The target is thiosulfate sulfurtransferase from Magnetococcales.

Target sequence: MLPASPHSPSNPDLHHLTAVEAYAVVQDEQVMFIDIRTEMEHYYVGHPIGVYNVPWQDYPDFAINPDFLSEVEELAQRNQHIVLICRSGHRSIDAGNFLIQHGFQRVSHVTEGFEGDKNEKHQRGLINGWRQRGLPWMQC

Starting antibody Fv, with heavy (HC) and light (LC) chains each numbered sequentially: VH: EVQLVQSGAEVKKPGASVKVSCKASGYTFTDVISHWVRQAPGQGLEWIGGIITTIDHTIYRRKFQGRVTMTADTSTSTVYMELSSLRSEDTAVYYCARQVLHALQYWGQGTLVTVSS VL: DVQVTQSPSSLSASVGDRVTITCRSSQSLSLPNFVTFLSWYLHKPGKAPQLLIYEASLRASGVPDRFSGSGSGTDFTLTISSLQPEDFATYYCMQNFIFPSTFGQGTKVEIK

All structures and binding outcomes here are computed predictions, not measurements.

## Variant 1

What happens with LC F to G at position 34 and F to Q at position 97?

Prediction: Modelled affinity falls sharply, and the starting design remains the incumbent. LC F34 lay against target L135 and P136, and LC F97 against target Y23. The variant cannot be placed reliably, perhaps because both rings covering this nonpolar patch are gone.

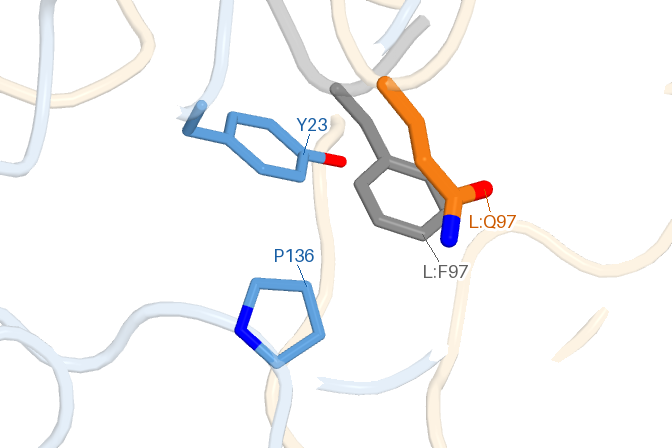
LC F to Q at position 97 near target Y23 and P136, with the old side chain gray, the new orange and target residues blue. The close-ups each come from a single predicted structure, whose polar contacts are dashed; some don't hold up in repeat predictions, and the text doesn't count them.

## Variant 2

What about LC F to L at position 97 and I to L at position 98?

Prediction: Binding is predicted to be stronger, and both substitutions carry forward. LC L97 keeps the backbone hydrogen bonds to target Y23 and Q27, while LC L98 only grazes them. Both LC 97 and LC F37 stop packing against target Y23, so the contacts do not explain the gain.

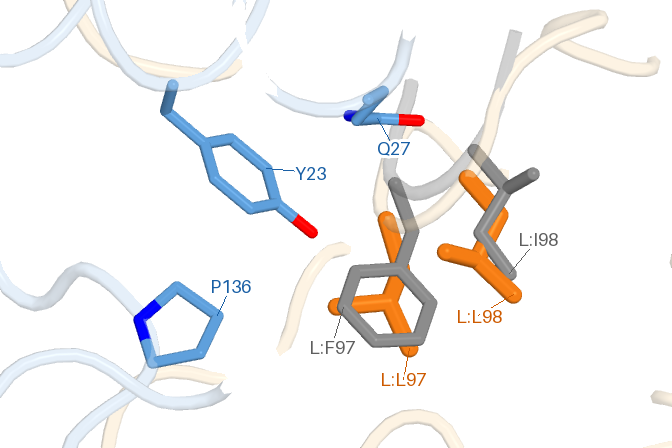
LC F to L at position 97 and I to L at position 98, beside target Y23 and Q27.

## Variant 3

How do HC I to S at position 33 and LC P to I at position 32 fare?

Prediction: The pair brings a large predicted loss. HC I33 rested on target V20 and E21, whereas serine holds no lasting contact. LC I32 brushes target W137 and HC I59 reaches target A24, apparently too little to replace that packing.

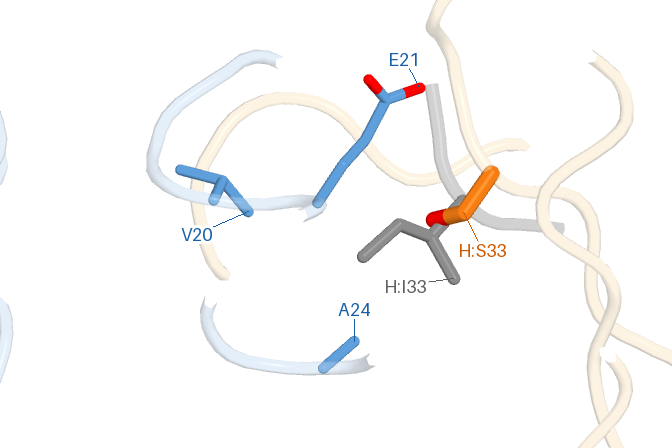
HC I to S at position 33, with target V20, E21 and A24.

## Variant 4

What follows from HC T to S at position 54 and I to S at position 55?

Prediction: The variant is far less likely to bind, by the model, and has no dependable placement. HC T54 made only glancing contacts, but HC I55 covered target H15 and L17 and hydrogen-bonded through its backbone to target R106. Losing that hydrophobic side chain is a plausible cause.

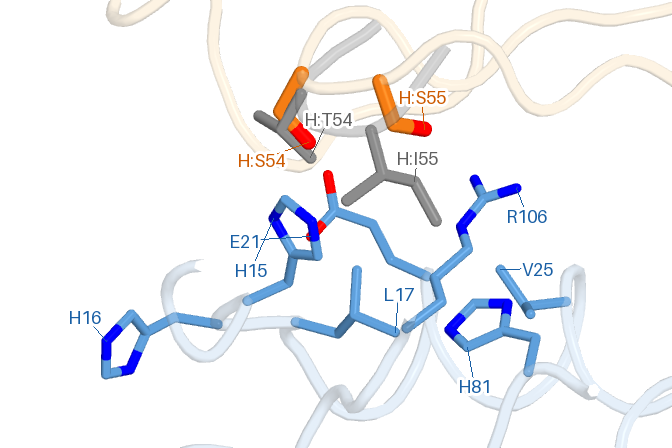
HC T to S at position 54 and I to S at position 55, overlaid on the earlier pose near target H15, L17 and R106.

## Variant 5

What if the HC takes I to V at position 52 and T to V at position 54?

Prediction: Computed affinity rises, making this the incumbent. HC V52 still meets target E21 and V25, HC V54 remains peripheral, and HC I55 now also reaches target V25. The two valines may let the loop settle closer to the target helix.

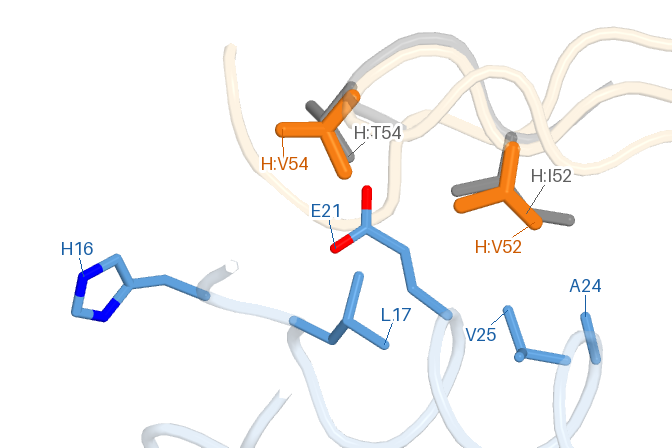
HC I to V at position 52 and T to V at position 54, near target L17, E21 and V25.

## Variant 6

How does the complex respond to LC F to Y at position 37 and L to H at position 98?

Prediction: The substitutions are predicted to destabilize it. LC Y37 trades packing on target L135 for a hydrogen bond to the target G134 backbone, while LC H98 stays marginal. Although HC H57 also bonds to target D28, polar contacts may not repay the lost nonpolar one.

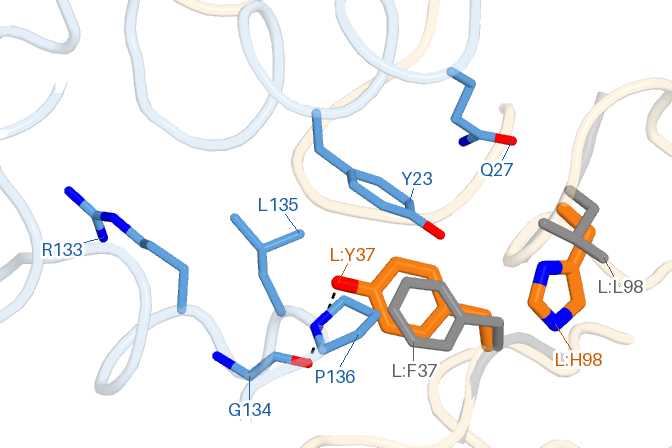
LC F to Y at position 37 and L to H at position 98, with target Y23, Q27, G134 and L135.

## Variant 7

What comes of HC I to V at position 55 with LC F to L at position 99?

Prediction: Expected affinity is about the same, so the incumbent stays. HC V55 keeps target H15, L17 and R106, exchanging target V25 for H81. LC L99 reproduces the contacts with target A24 and Q27, suggesting that a ring is unnecessary there.

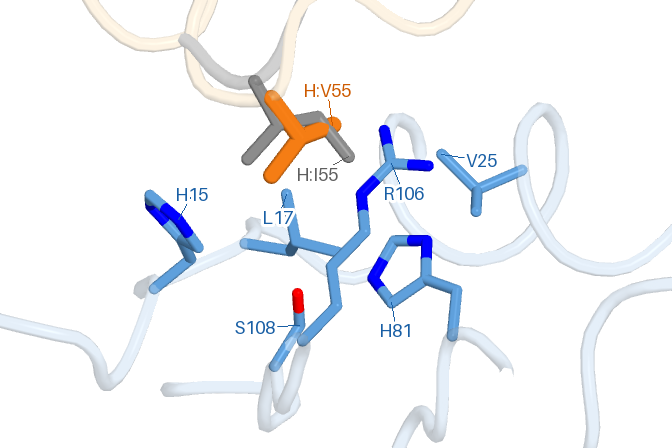
HC I to V at position 55, among target H15, L17, V25 and H81.

## Variant 8

And HC I to V at position 55 with LC L to V at position 98?

Prediction: Modelled binding holds level, and neither substitution is kept. HC V55 again swaps target V25 for H81. LC V98 gives up only a faint touch on target Y23, which probably matters little.

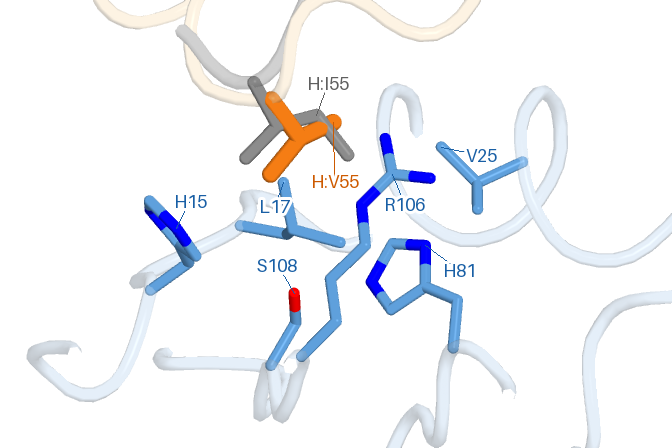
HC I to V at position 55, with target H15, L17, H81 and R106.

## Variant 9

What is the effect of HC V to N at position 32 and LC F to A at position 34?

Prediction: Together they give a predicted gain and become the incumbent. HC N32 adds a backbone hydrogen bond to target E21. LC A34 contacts target L135 and P136, where phenylalanine by now reached only P136. LC P32 gains a backbone-to-backbone bond with target W137, and LC F37 regains target Y23. The smaller side chain may let the LC loop approach more closely, though neither substitution is tested alone.

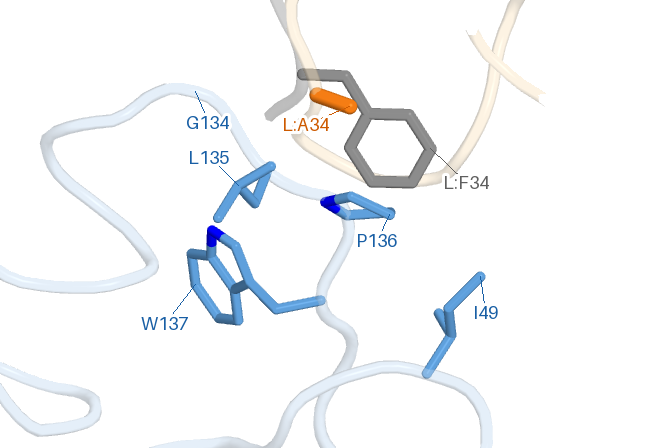
LC F to A at position 34, beside target L135, P136 and W137.

## Variant 10

How do HC I to H at position 55 and LC F to Y at position 37 compare with the incumbent?

Prediction: Computed binding is weaker. HC H55 hydrogen-bonds to target S108 but loses target L17, V25 and the backbone bond to R106. LC Y37 again leaves target L135. Both sites seem to prefer nonpolar side chains.

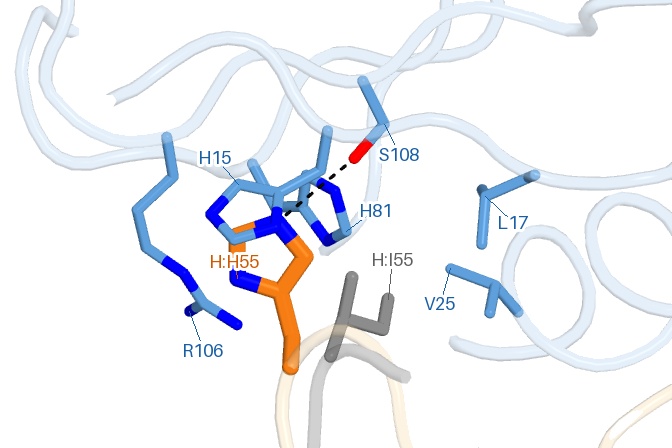
HC I to H at position 55, near target H15, H81, R106 and S108.

## Variant 11

What about LC L to S at position 97 and F to N at position 99?

Prediction: Modelled affinity barely moves, and the incumbent stands. LC S97 keeps its backbone bond to target Y23 but not Q27. LC N99 holds target Q27 and replaces packing on target A24 with a hydrogen bond to its backbone. This region appears to tolerate polar side chains.

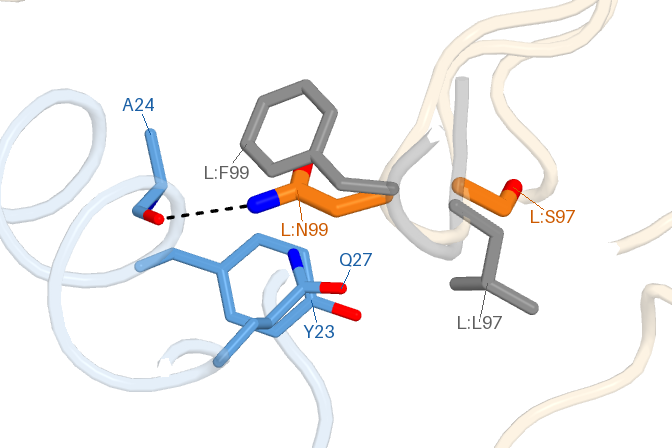
LC L to S at position 97 and F to N at position 99, with target Y23, A24 and Q27.

## Variant 12

What happens with HC L to H at position 101 and LC V to L at position 35?

Prediction: The variant is about as likely to bind, by the model, and is not adopted. HC 101 loses only slight contacts, and LC L35 preserves the packing and backbone bond with target G134. Nearby packing on target L135 and Y23 thins, perhaps offset by HC H102 reaching target V20.

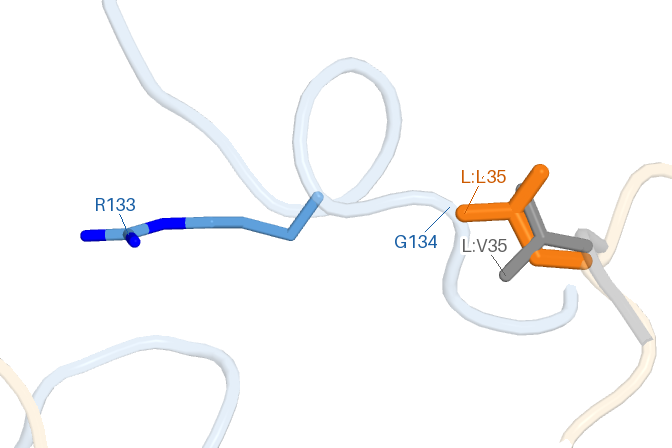
LC V to L at position 35, beside target R133 and G134.

## Variant 13

Where do HC V to T at position 54 and LC F to L at position 99 lead?

Prediction: Expected binding is essentially unchanged, leaving the incumbent in place. HC T54 packs against target L17 and hydrogen-bonds to target E21, both of which valine only skimmed. LC L99 retains target A24 and Q27. The new bond may merely repay the cost of taking a hydroxyl out of water.

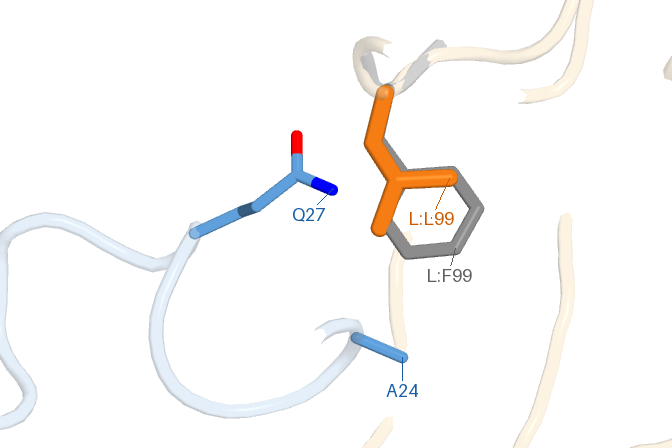
LC F to L at position 99, next to target A24 and Q27.

## Variant 14

What if the HC takes I to Y at position 33 and D to I at position 56?

Prediction: Computed affinity falls. HC Y33 meets target A24 instead of V20 and E21, suggesting that the ring is too bulky for isoleucine's place. HC I56 adds a backbone bond to target R106 without rescuing the pair.

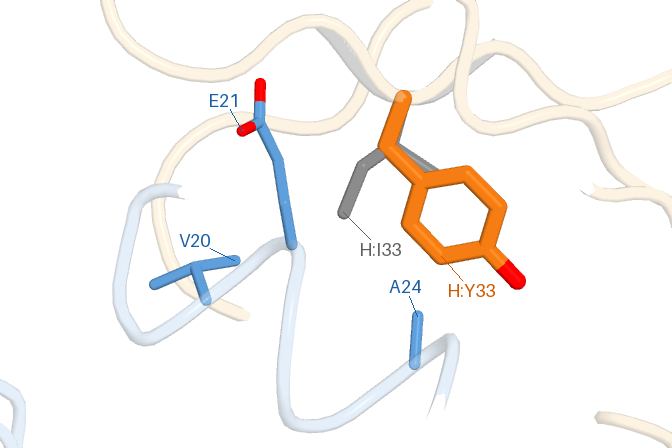
HC I to Y at position 33, with target V20, E21 and A24.

## Variant 15

How do HC I to P at position 55 and LC F to W at position 37 fare?

Prediction: They are predicted to destabilize the complex. HC P55 retains only target H15, and the backbone bond to target R106 passes to HC D56. LC W37 keeps target Y23 and L135, but HC H102 loses the latter. Proline's rigidity or tryptophan's bulk could be responsible.

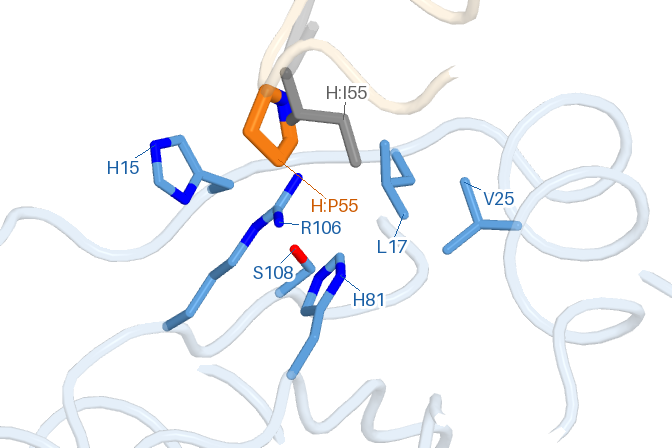
HC I to P at position 55, near target H15, L17, V25 and R106.

## Variant 16

What results from HC I to N at position 33 and LC A to I at position 34?

Prediction: Modelled binding is weaker. HC N33 loses target V20, and LC I34 shifts from target L135 and P136 to G134 and W137. LC P32 and N33 lose hydrogen bonds to the target W137 backbone, as though the branched side chain displaces their loop.

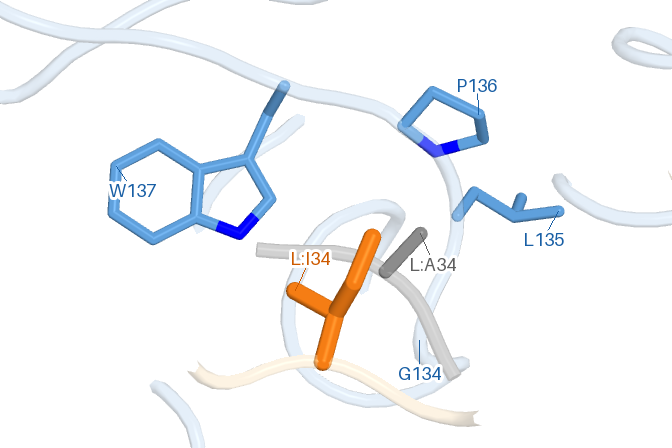
LC A to I at position 34, along target G134, L135, P136 and W137.

## What does this target want from a binder?

Variant 9 is the best overall, with predicted binding far stronger than the start. It accumulates HC N32, V52 and V54 and LC A34, L97 and L98.

Its sequence: VH: EVQLVQSGAEVKKPGASVKVSCKASGYTFTDNISHWVRQAPGQGLEWIGGIVTVIDHTIYRRKFQGRVTMTADTSTSTVYMELSSLRSEDTAVYYCARQVLHALQYWGQGTLVTVSS VL: DVQVTQSPSSLSASVGDRVTITCRSSQSLSLPNAVTFLSWYLHKPGKAPQLLIYEASLRASGVPDRFSGSGSGTDFTLTISSLQPEDFATYYCMQNLLFPSTFGQGTKVEIK

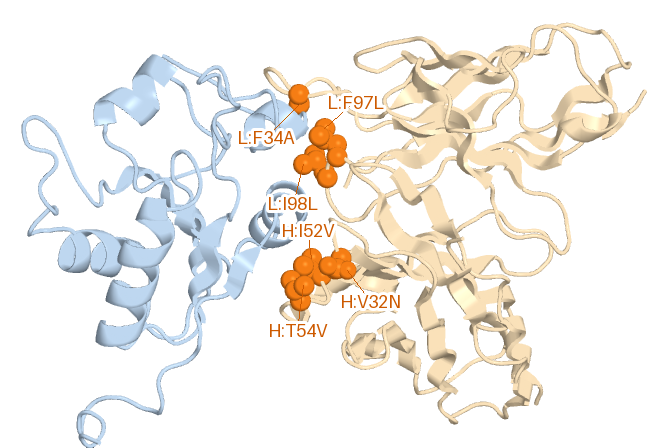
The whole final complex, with the target pale blue, the binder pale orange and side chains that differ from the start as orange spheres.

Substitutions came in pairs, so preferences at single positions are inferences. On the HC, the predictions favor branched nonpolar side chains: I33 against target V20 and E21, V52 against target E21 and V25, and isoleucine or valine at position 55 against target H15 and L17.

Along the target loop from R133 to W137, they favor a small LC A34, with hydrogen bonds to the target backbone from LC P32, N33 and V35 and HC H102. Phenylalanine suits LC 37, bridging target Y23 and L135. LC 97 and 99 bond to target Y23 and Q27 through their backbones and accept more varied side chains.

The predictions disfavor variants with small polar or aromatic residues at HC 33, serine, histidine or proline at HC 55, glycine or isoleucine at LC 34, and tyrosine or tryptophan at LC 37. At these sites, they favor keeping snug nonpolar packing over trading it for new hydrogen bonds.